Engineer: The starting design is a 74-residue minibinder against a tRNA (cytidine(34)-2'-O)-methyltransferase from Pseudomonadota.

Target sequence: MFHIVLVEPEIPPNTGNVIRLSANTGCTLHLIEPLGFSMDDRHMRRAGLDYHEYADVRRHADWATFLKAESPDPQRLFAFTTRGSHSMFDNAFAAGDWLVFGSETRGLPEALRETFPAPQRLRLPMVEGQRSLNLSNAVAVTVYEAWRQIQFSRPVP

Starting binder sequence: GDEDDEDFDEADVQSLMETLMETGKGASLEELEELRQAFKKAREKNKDNEALSNEYEALIIYLDLMIQYARKQQ

Structure prediction before any mutation:
């Protein structure tokens, strides 16, 4: 469906929720190290995850290693950042798109964020009266919008 | 009775998502608000299931953003 990329995630419950979201929606999850937590089986099972949910999570030592391993289309990589100039609701998503998110406390590193062309740096609108979304809700909302866009072409019997 | 009253599992979330996908191309603000209220009820009925409750919370947030976006287009 889509590729979800978390760059240097720090908070285990957030990543756990994204693992579950990925399993439920058929998205491929990529984690760019360093992680703020351990991915051992006991830790994951205490977070309420089954082995089949996290067994297929792909881990990469750094961004350059990720690019070599996965060879994503550079025109289909989208960075989600509060500094994005375009609302994600105005973006046209497609199957196989790469949805890239930064860490909870620092977001995407500036050097990395600036490698994305301006049209590929997207922001989530803020819910009125709320602060910015936590990481797992930001990922979920983005996946739901991208999924809504591609599923509307399905015939209804 | 309705089987929906007893069944708050993954199938119910999937059914609501399918409805959202079908109505989203032409959904009115009223339809989006109705879906939002349905998800709020589902979340409340599933408070004891943390994973499912979190999923409904994310869907409610998504609908809030869609309604907000739709209002700005008027």
């Amino acid at each position: 469906m889509f590729h979800i990329v978390l760059v240097e995630p720090e908070i285990p419950p957030n990543t756990g929720n994204v693992i579950r979201l990925s399993a439920n929606t058929g998205c491929t999850l990529h984690l760019i190290e360093p992680l703020g937590f351990s991915m051992d089986d006991r830790h994951m099972r205490r977070a309420g995850l089954d082995y089949h949910e996290y067994a297929d999570v792909r881990r990469h030592a750094d961004w350059a290693t990720f690019l070599k391993a996965e060879s994503p289309d550079p025109q289909r990589l989208f960075a989600f950042t509060t500094r994005g100039s375009h609302s994600m609701f105005d973006n046209a998503f497609a199957a196989g798109d790469w949805l890239v998110f930064g860490s909870e406390t620092r977001g995407l590193p500036e050097a990395l964020r600036e490698t994305f062309p301006a049209p590929q740096r997207l922001r989530l609108p803020m819910v009125e009266g709320q602060r910015s979304l936590n990481l797992s809700n930001a990922v979920a909302v983005t996946v739901y919008e991208a999924w809504r866009q591609i599923q509307f072409s399905r015939p209804v019997p | 009775g309705d089987e929906d009253d007893e069944d708050f599992d993954e199938a119910d979330v999937q059914s609501l998502m399918e409805t959202l996908m079908e109505t989203g191309k032409g959904a009115s603000l009223e339809e989006l608000e109705e879906l939002r209220q349905a998800f709020k009820k589902a979340r409340e009925k599933n408070k004891d299931n943390e994973a499912l409750s979190n999923e409904y919370e994310a869907l409610i947030i998504y609908l809030d953003l869609m309604i907000q976006y739709a209002r700005k287009q008027q």

How does it sit?

Analyst: Its third helix makes most of the contacts. Binder Ile61, Tyr62, Leu65 and Met66 cover a largely hydrophobic target patch including Phe89, Leu133, Val141 and Tyr144. From the first helix, Met17 lies against target Tyr144 and Trp147, and Met21 against Gln151 and Phe152. All structures are computed rather than measured, and every outcome rests on a prediction model's score for the interface.

Engineer: What does Y69H in the third helix do?

Analyst: The mutant is about level with the start by the score, so the start stays. Histidine keeps the tyrosine's contact with target Phe89 but loses its hydrogen bond to Asp90, which suggests that bond contributes little.

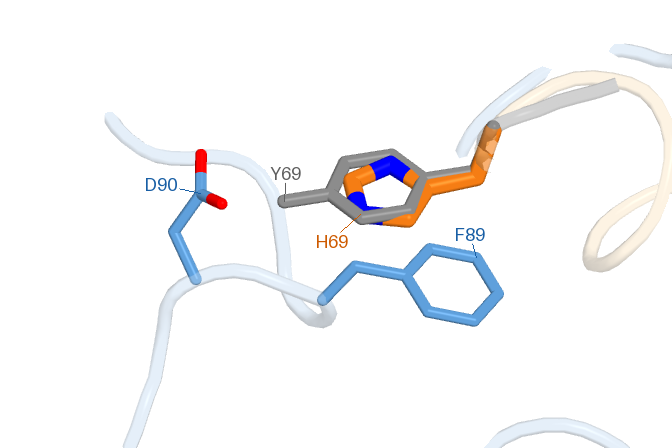
Y69H beside target Phe89 and Asp90, with the old side chain gray, the new one orange and target residues blue. Dashes in these pictures mark polar contacts in a single prediction; a bond that most other predictions lack is treated as absent in the text.

Engineer: And M21I, in the first helix?

Analyst: By the score it is far inferior, and it is dropped. Isoleucine still meets target Phe152 but trades Gln151 for Arg148. Branching near the backbone makes it less adaptable than methionine, which may matter in these particular surroundings.

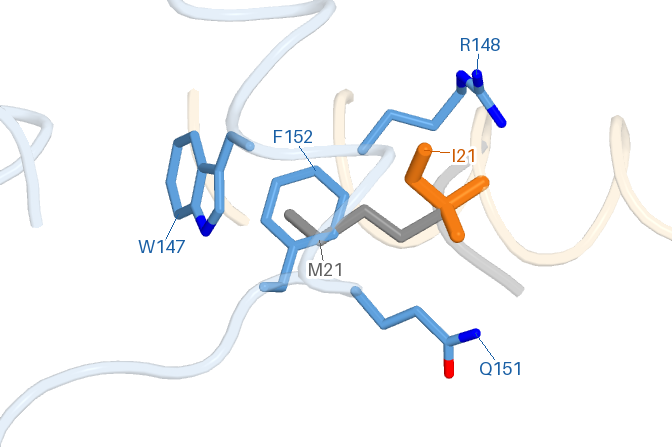
M21I with target Trp147, Arg148, Gln151 and Phe152.

Engineer: Suppose M21I comes with D5A and V13I.

Analyst: That mutant is inferior to the start by the score and is not kept. Ile21 holds only target Phe152, having lost Gln151. Binder positions 5, in a loop, and 13, in the first helix, have no lasting contact before or after, so contacts don't explain the smaller setback.

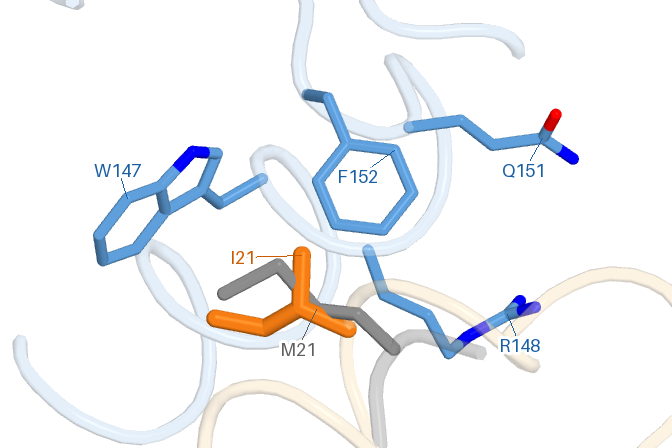
M21I near target Trp147, Arg148, Gln151 and Phe152.

Engineer: What about M17Y, M21H and Y62L?

Analyst: The result is far inferior by the score, with no reliable placement on the target. Rings replace both flexible methionines, while leucine cannot make binder Tyr62's hydrogen bond to target Glu145 and offers less surface to Phe89, Val141 and Tyr144. Any of these could be responsible.

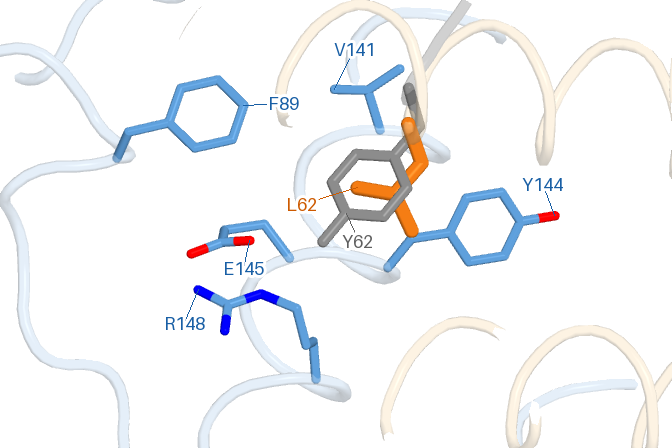
Y62L laid onto the earlier pose, with target Phe89, Val141, Tyr144, Glu145 and Arg148.

Engineer: How do M17I, L29I and M66L fare?

Analyst: They are superior by the score, giving a new best design so far. Leu66 keeps target Phe89 and adds Arg148, whose long side chain offers hydrocarbon surface. Ile17 retains Trp147 but releases Tyr144, which binder Met21 picks up while leaving Phe152. Binder Gln68 loses its hydrogen bond to the backbone of target Glu128, and position 29, in the second helix, stays out of contact. Repacking may explain the gain, but no single substitution can be credited.

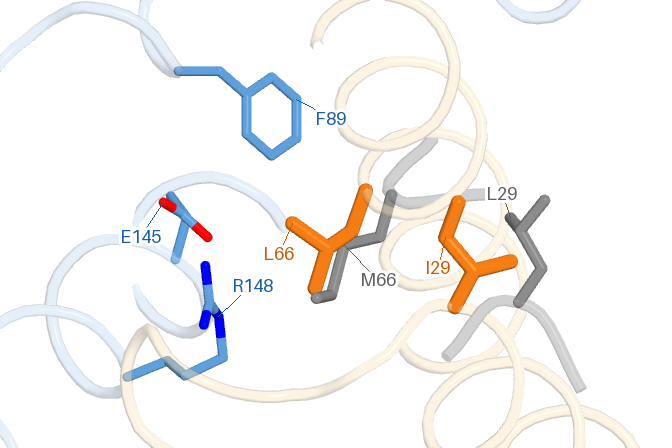
M66L and L29I, with target Phe89, Glu145 and Arg148.

Engineer: From there, what do I17W, L59V and L65W give?

Analyst: A far inferior mutant by the score, with no dependable pose. Binder Leu65 sits among target Phe89, Pro125 and Val127, where tryptophan may not fit. The other tryptophan adds bulk beside target Trp147, and valine shortens the reach toward Tyr144.

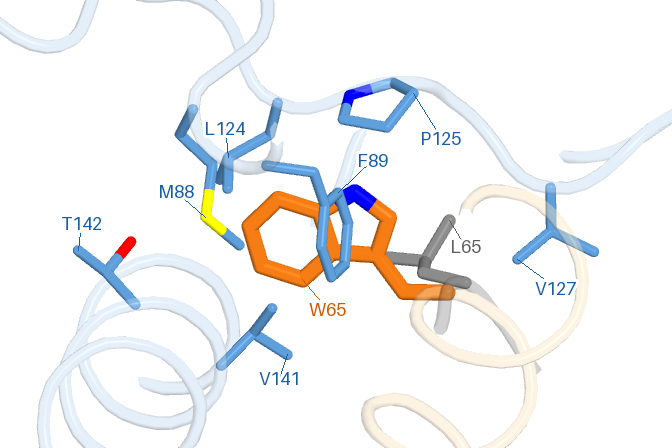
L65W laid onto the earlier pose, with target Phe89, Pro125, Val127 and Val141.

Engineer: And L20D, G24E and L59V?

Analyst: These are far inferior to the best design so far by the score, and the pose becomes uncertain. Binder Leu20 has no regular target contact, while Gly24 hydrogen-bonds through its backbone to target Arg148. Two new acids might unsettle the first helix, or shortening Leu59 might loosen its hold on target Tyr144.

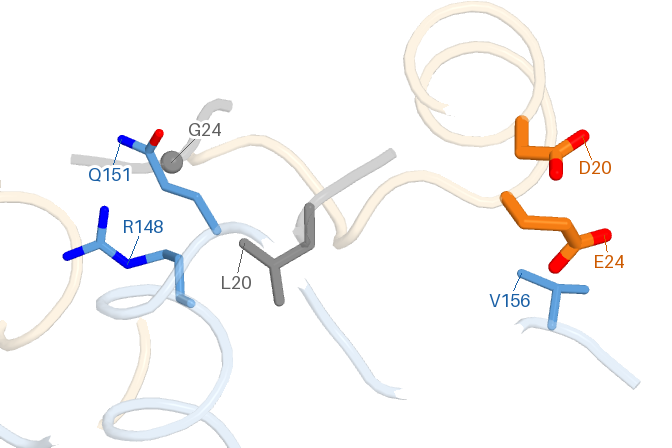
G24E and L20D laid onto the earlier pose, with target Arg148, Gln151 and Val156.

Engineer: What happens with I17M, M21I and D64E?

Analyst: The score is essentially unchanged, and none is adopted. Met17 regains target Tyr144, while Ile21 keeps Trp147 and exchanges Tyr144 and Arg148 for Gln151 and Phe152. The two positions seem to share out one aromatic surface. Either acid at binder position 64 only grazes target Val127.

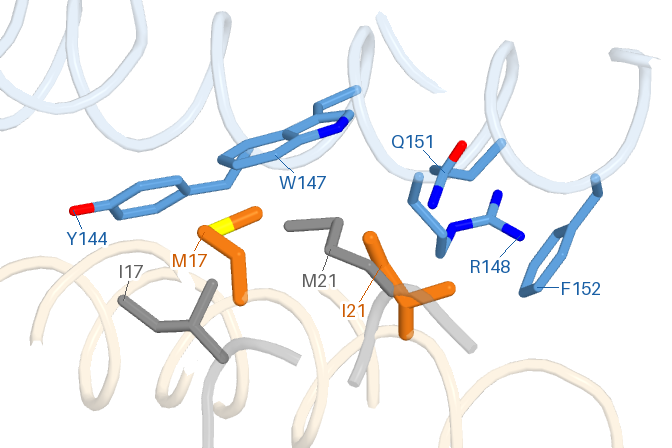
M21I and I17M, with target Tyr144, Trp147, Arg148, Gln151 and Phe152.

Engineer: How about E18D, M21I and E55D?

Analyst: This mutant is superior by the score and becomes the best design so far. In the third helix, Glu55 only brushes target Tyr144, whereas Asp55 forms a salt bridge with target Arg20. Binder Ala51 gains a backbone hydrogen bond to that arginine. Ile21 lies on target Trp147 and Phe152, binder Leu20 also reaches Phe152, and Asp18 has no stable contact. The effect of M21I apparently depends on the rest of the sequence.

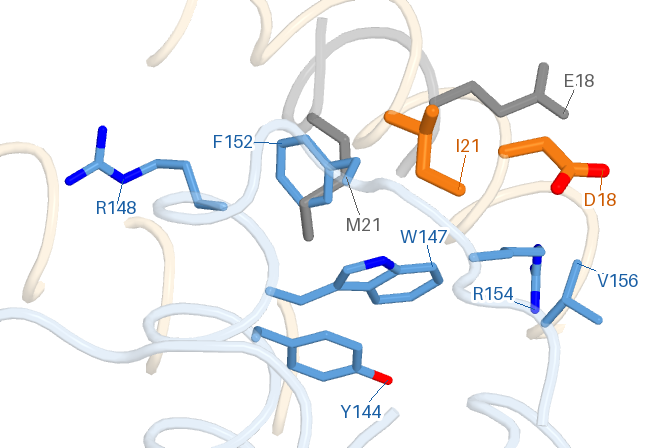
M21I and E18D, with target Tyr144, Trp147, Arg148, Phe152 and Arg154.

Engineer: What does the reversal D55E do alone?

Analyst: It is inferior by the score, so Asp55 stays. Glutamate hydrogen-bonds to target Asn24 instead of pairing with Arg20, and binder Ala51 loses its bond too. The charge is the same, so the shorter side chain probably positions it better.

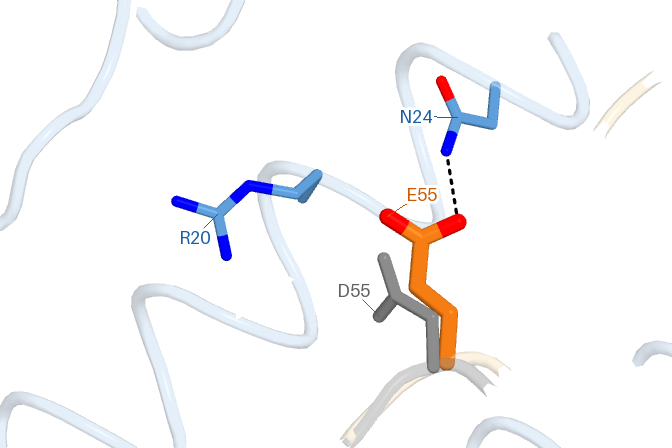
D55E with target Arg20 and Asn24.

Engineer: And G24V, in the first helix?

Analyst: The score rates it superior, and it carries forward. Glycine hardly reaches target Phe152, while valine rests against both Phe152 and Arg148, plausibly filling a gap with nonpolar surface. Elsewhere, binder Glu57 gains a hydrogen bond to target Asn137, and binder Leu20 leaves Phe152.

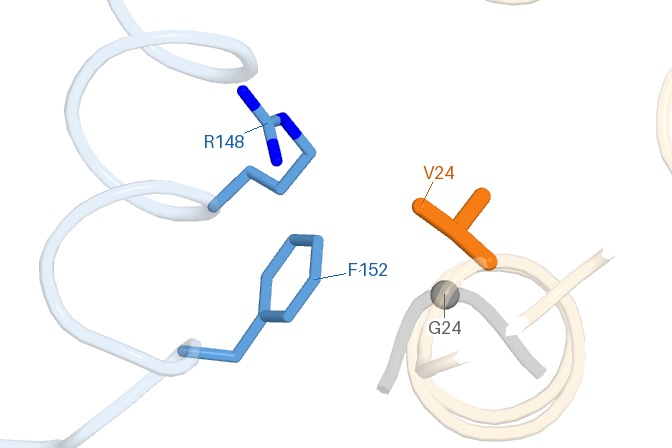
G24V with target Arg148 and Phe152.

Engineer: What does L66I change?

Analyst: The mutant is inferior by the score, so leucine remains. Isoleucine loses target Phe89 and Arg148 and only skims Glu145, and binder Tyr62 also loses Phe89. New contacts from binder Asp64 to target Val127 and from Gln68 to the Glu128 backbone do not compensate. Methionine and leucine both reach Phe89, so branching near the backbone seems the wrong shape here.

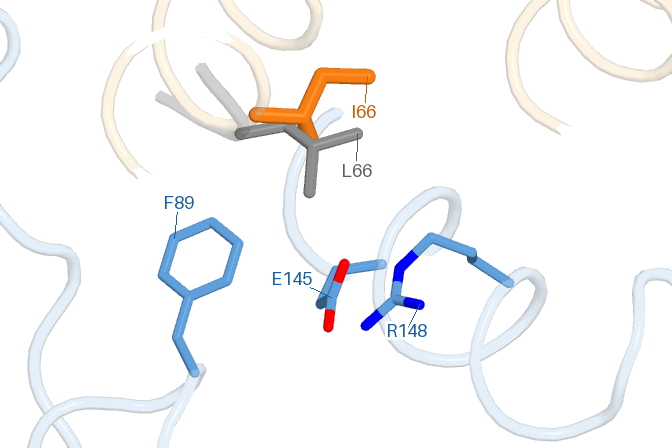
L66I with target Phe89, Glu145 and Arg148.

Engineer: What of Q14L, A51P and A58Q?

Analyst: By the score they are far inferior, leaving no trustworthy pose. Proline could distort the helix where binder Ala51 bonds to target Arg20. Ala58 lies close to target Asn137, Ala140 and Val141, perhaps with no room for glutamine. Binder Gln14 has only glancing contacts, with target Asn24 and Arg154, to lose.

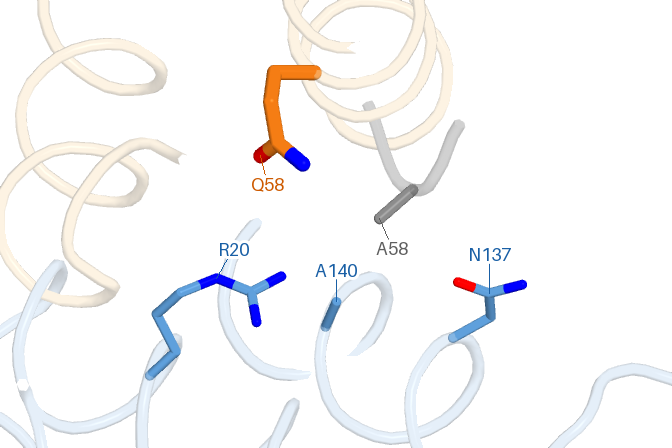
A58Q laid onto the earlier pose, with target Arg20, Asn137 and Ala140.

Engineer: And A58Q with I61A and K72A?

Analyst: That is also far inferior by the score, with no convincing placement. Alanine removes most of the side chain that binder Ile61 sets against target Leu133, Asn137 and Val141, while Lys72 has no persistent contact. A58Q recurs, which fits crowding at that position without proving it.

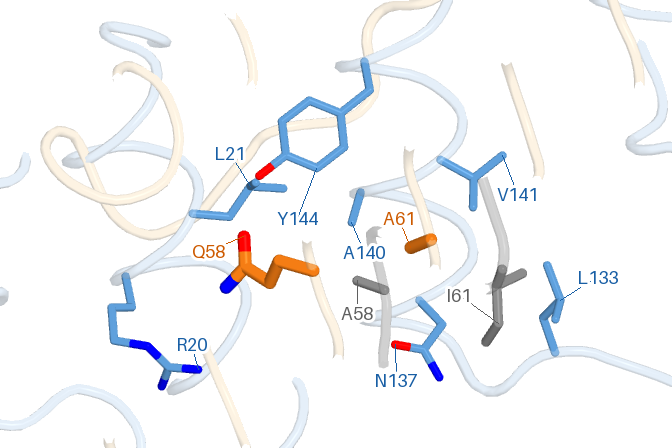
I61A and A58Q laid onto the earlier pose, with target Leu133, Asn137, Ala140 and Val141.

Engineer: How does the mutant with F8Y, I21W and L65F compare?

Analyst: It is far inferior by the score and cannot be placed with confidence. Binder Phe8 is in a loop without steady contact. The larger rings at 21 and 65 may overfill sites already occupied, one beside target Trp147 and Phe152, the other among Phe89, Pro125, Val127 and Val141.

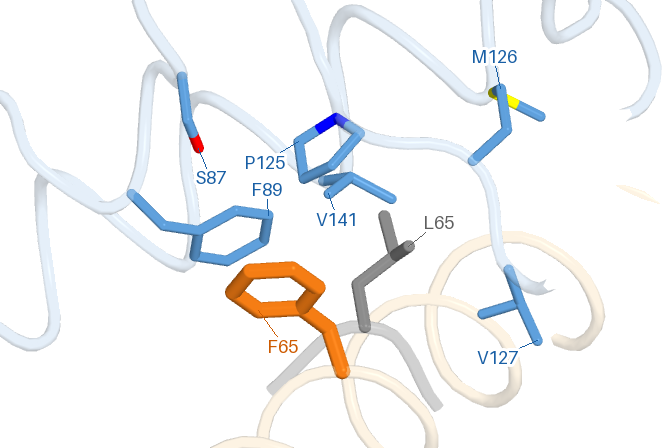
L65F with target Phe89, Pro125, Val127 and Val141.

Engineer: What does Y69H do in the best design so far?

Analyst: It roughly ties by the score, and tyrosine stays. Histidine again keeps target Phe89 and gives up Asp90. Binder Tyr62 and Leu66 also lose Phe89, and the contacts don't explain why that costs so little.

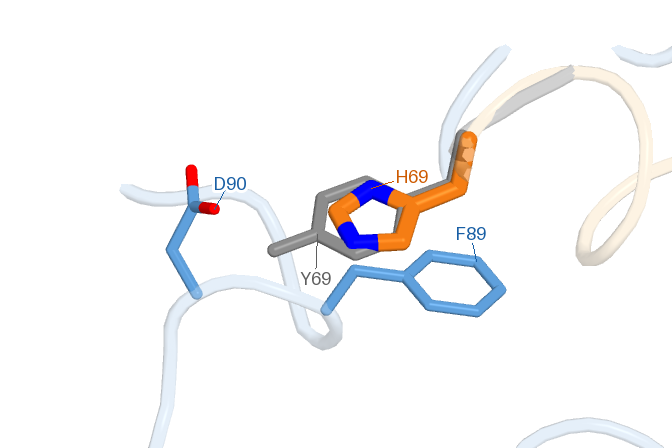
Y69H with target Phe89 and Asp90.

Engineer: What about L59K, Y62F and Q68M?

Analyst: The score marks them far inferior, and no firm pose emerges. Lysine puts a charge where binder Leu59 meets target Tyr144, and phenylalanine lacks the hydroxyl that bonds to Glu145. Binder Gln68 makes only light contact with the target loop around Met126. The first two look likelier causes, though neither is isolated.

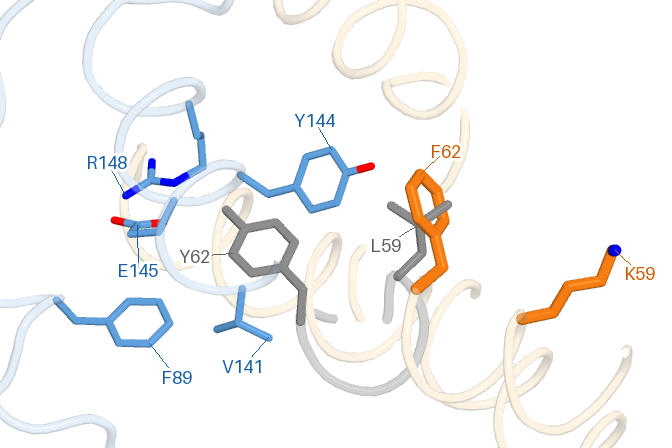
Y62F and L59K laid onto the earlier pose, with target Phe89, Val141, Tyr144, Glu145 and Arg148.

Engineer: And D18Q, V24Q and Q68K?

Analyst: This mutant is far inferior by the score, with its position unresolved. In the best design so far, Asp18 forms a salt bridge with target Arg154, which neutral glutamine cannot. Gln24 brings a polar group to the site against target Arg148 and Phe152, and Lys68 adds charge near the target's Met126 loop. Their separate effects are unknown.

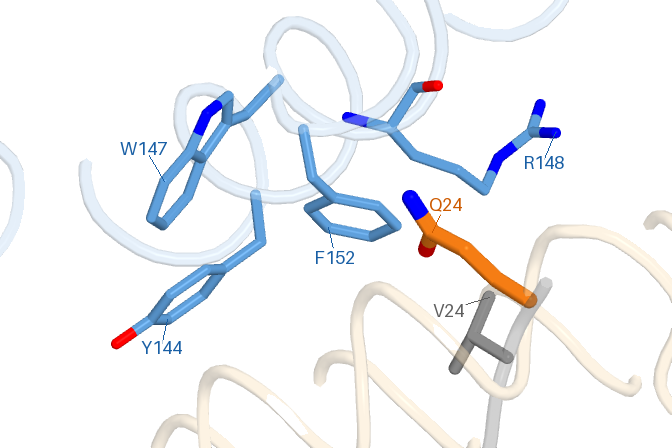
V24Q laid onto the earlier pose, with target Tyr144, Trp147, Arg148 and Phe152.

Engineer: Which design is best overall?

Analyst: The one carrying M17I, E18D, M21I, G24V, L29I, E55D and M66L. It is far superior to the start by the score, and its predicted interface is confident.

Final binder sequence: GDEDDEDFDEADVQSLIDTLIETVKGASIEELEELRQAFKKAREKNKDNEALSNDYEALIIYLDLLIQYARKQQ

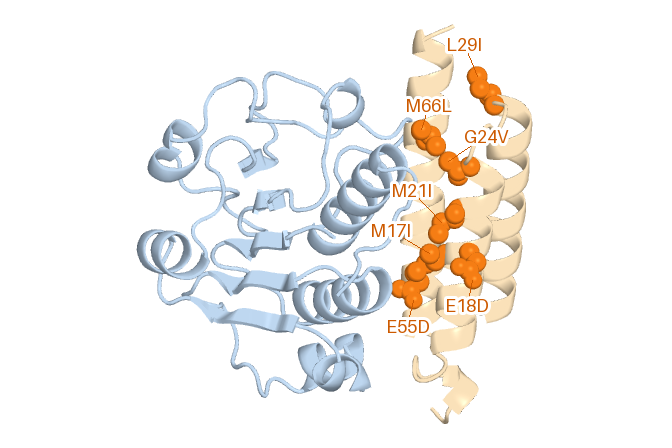
The final complex, with the target pale blue, the binder pale orange and side chains that differ from the start as orange spheres.

Engineer: What does this target want from a binder?

Analyst: The predictions favor a hydrophobic third-helix face, with binder Leu59, Ile61, Tyr62, Leu65 and Leu66 covering the target around Phe89, Val141 and Tyr144, and Tyr62 bonding to Glu145. Binder position 69 accepts tyrosine or histidine. On the first helix, they favor moderate aliphatic side chains at 17, 21 and 24 against target Trp147, Arg148 and Phe152, though isoleucine at 21 depends on context. Binder Asp55 and Asp18 pair with target Arg20 and Arg154.

Single substitutions give the clearest support, favoring aspartate over glutamate at 55, valine over glycine at 24 and leucine over isoleucine at 66. More tentatively, since the evidence comes from combined substitutions, the predictions favor avoiding rings at 17, 21 and 65, polar side chains at 24, proline at 51, enlargement at 58, and loss of the existing side chains at 59, 61 and 62.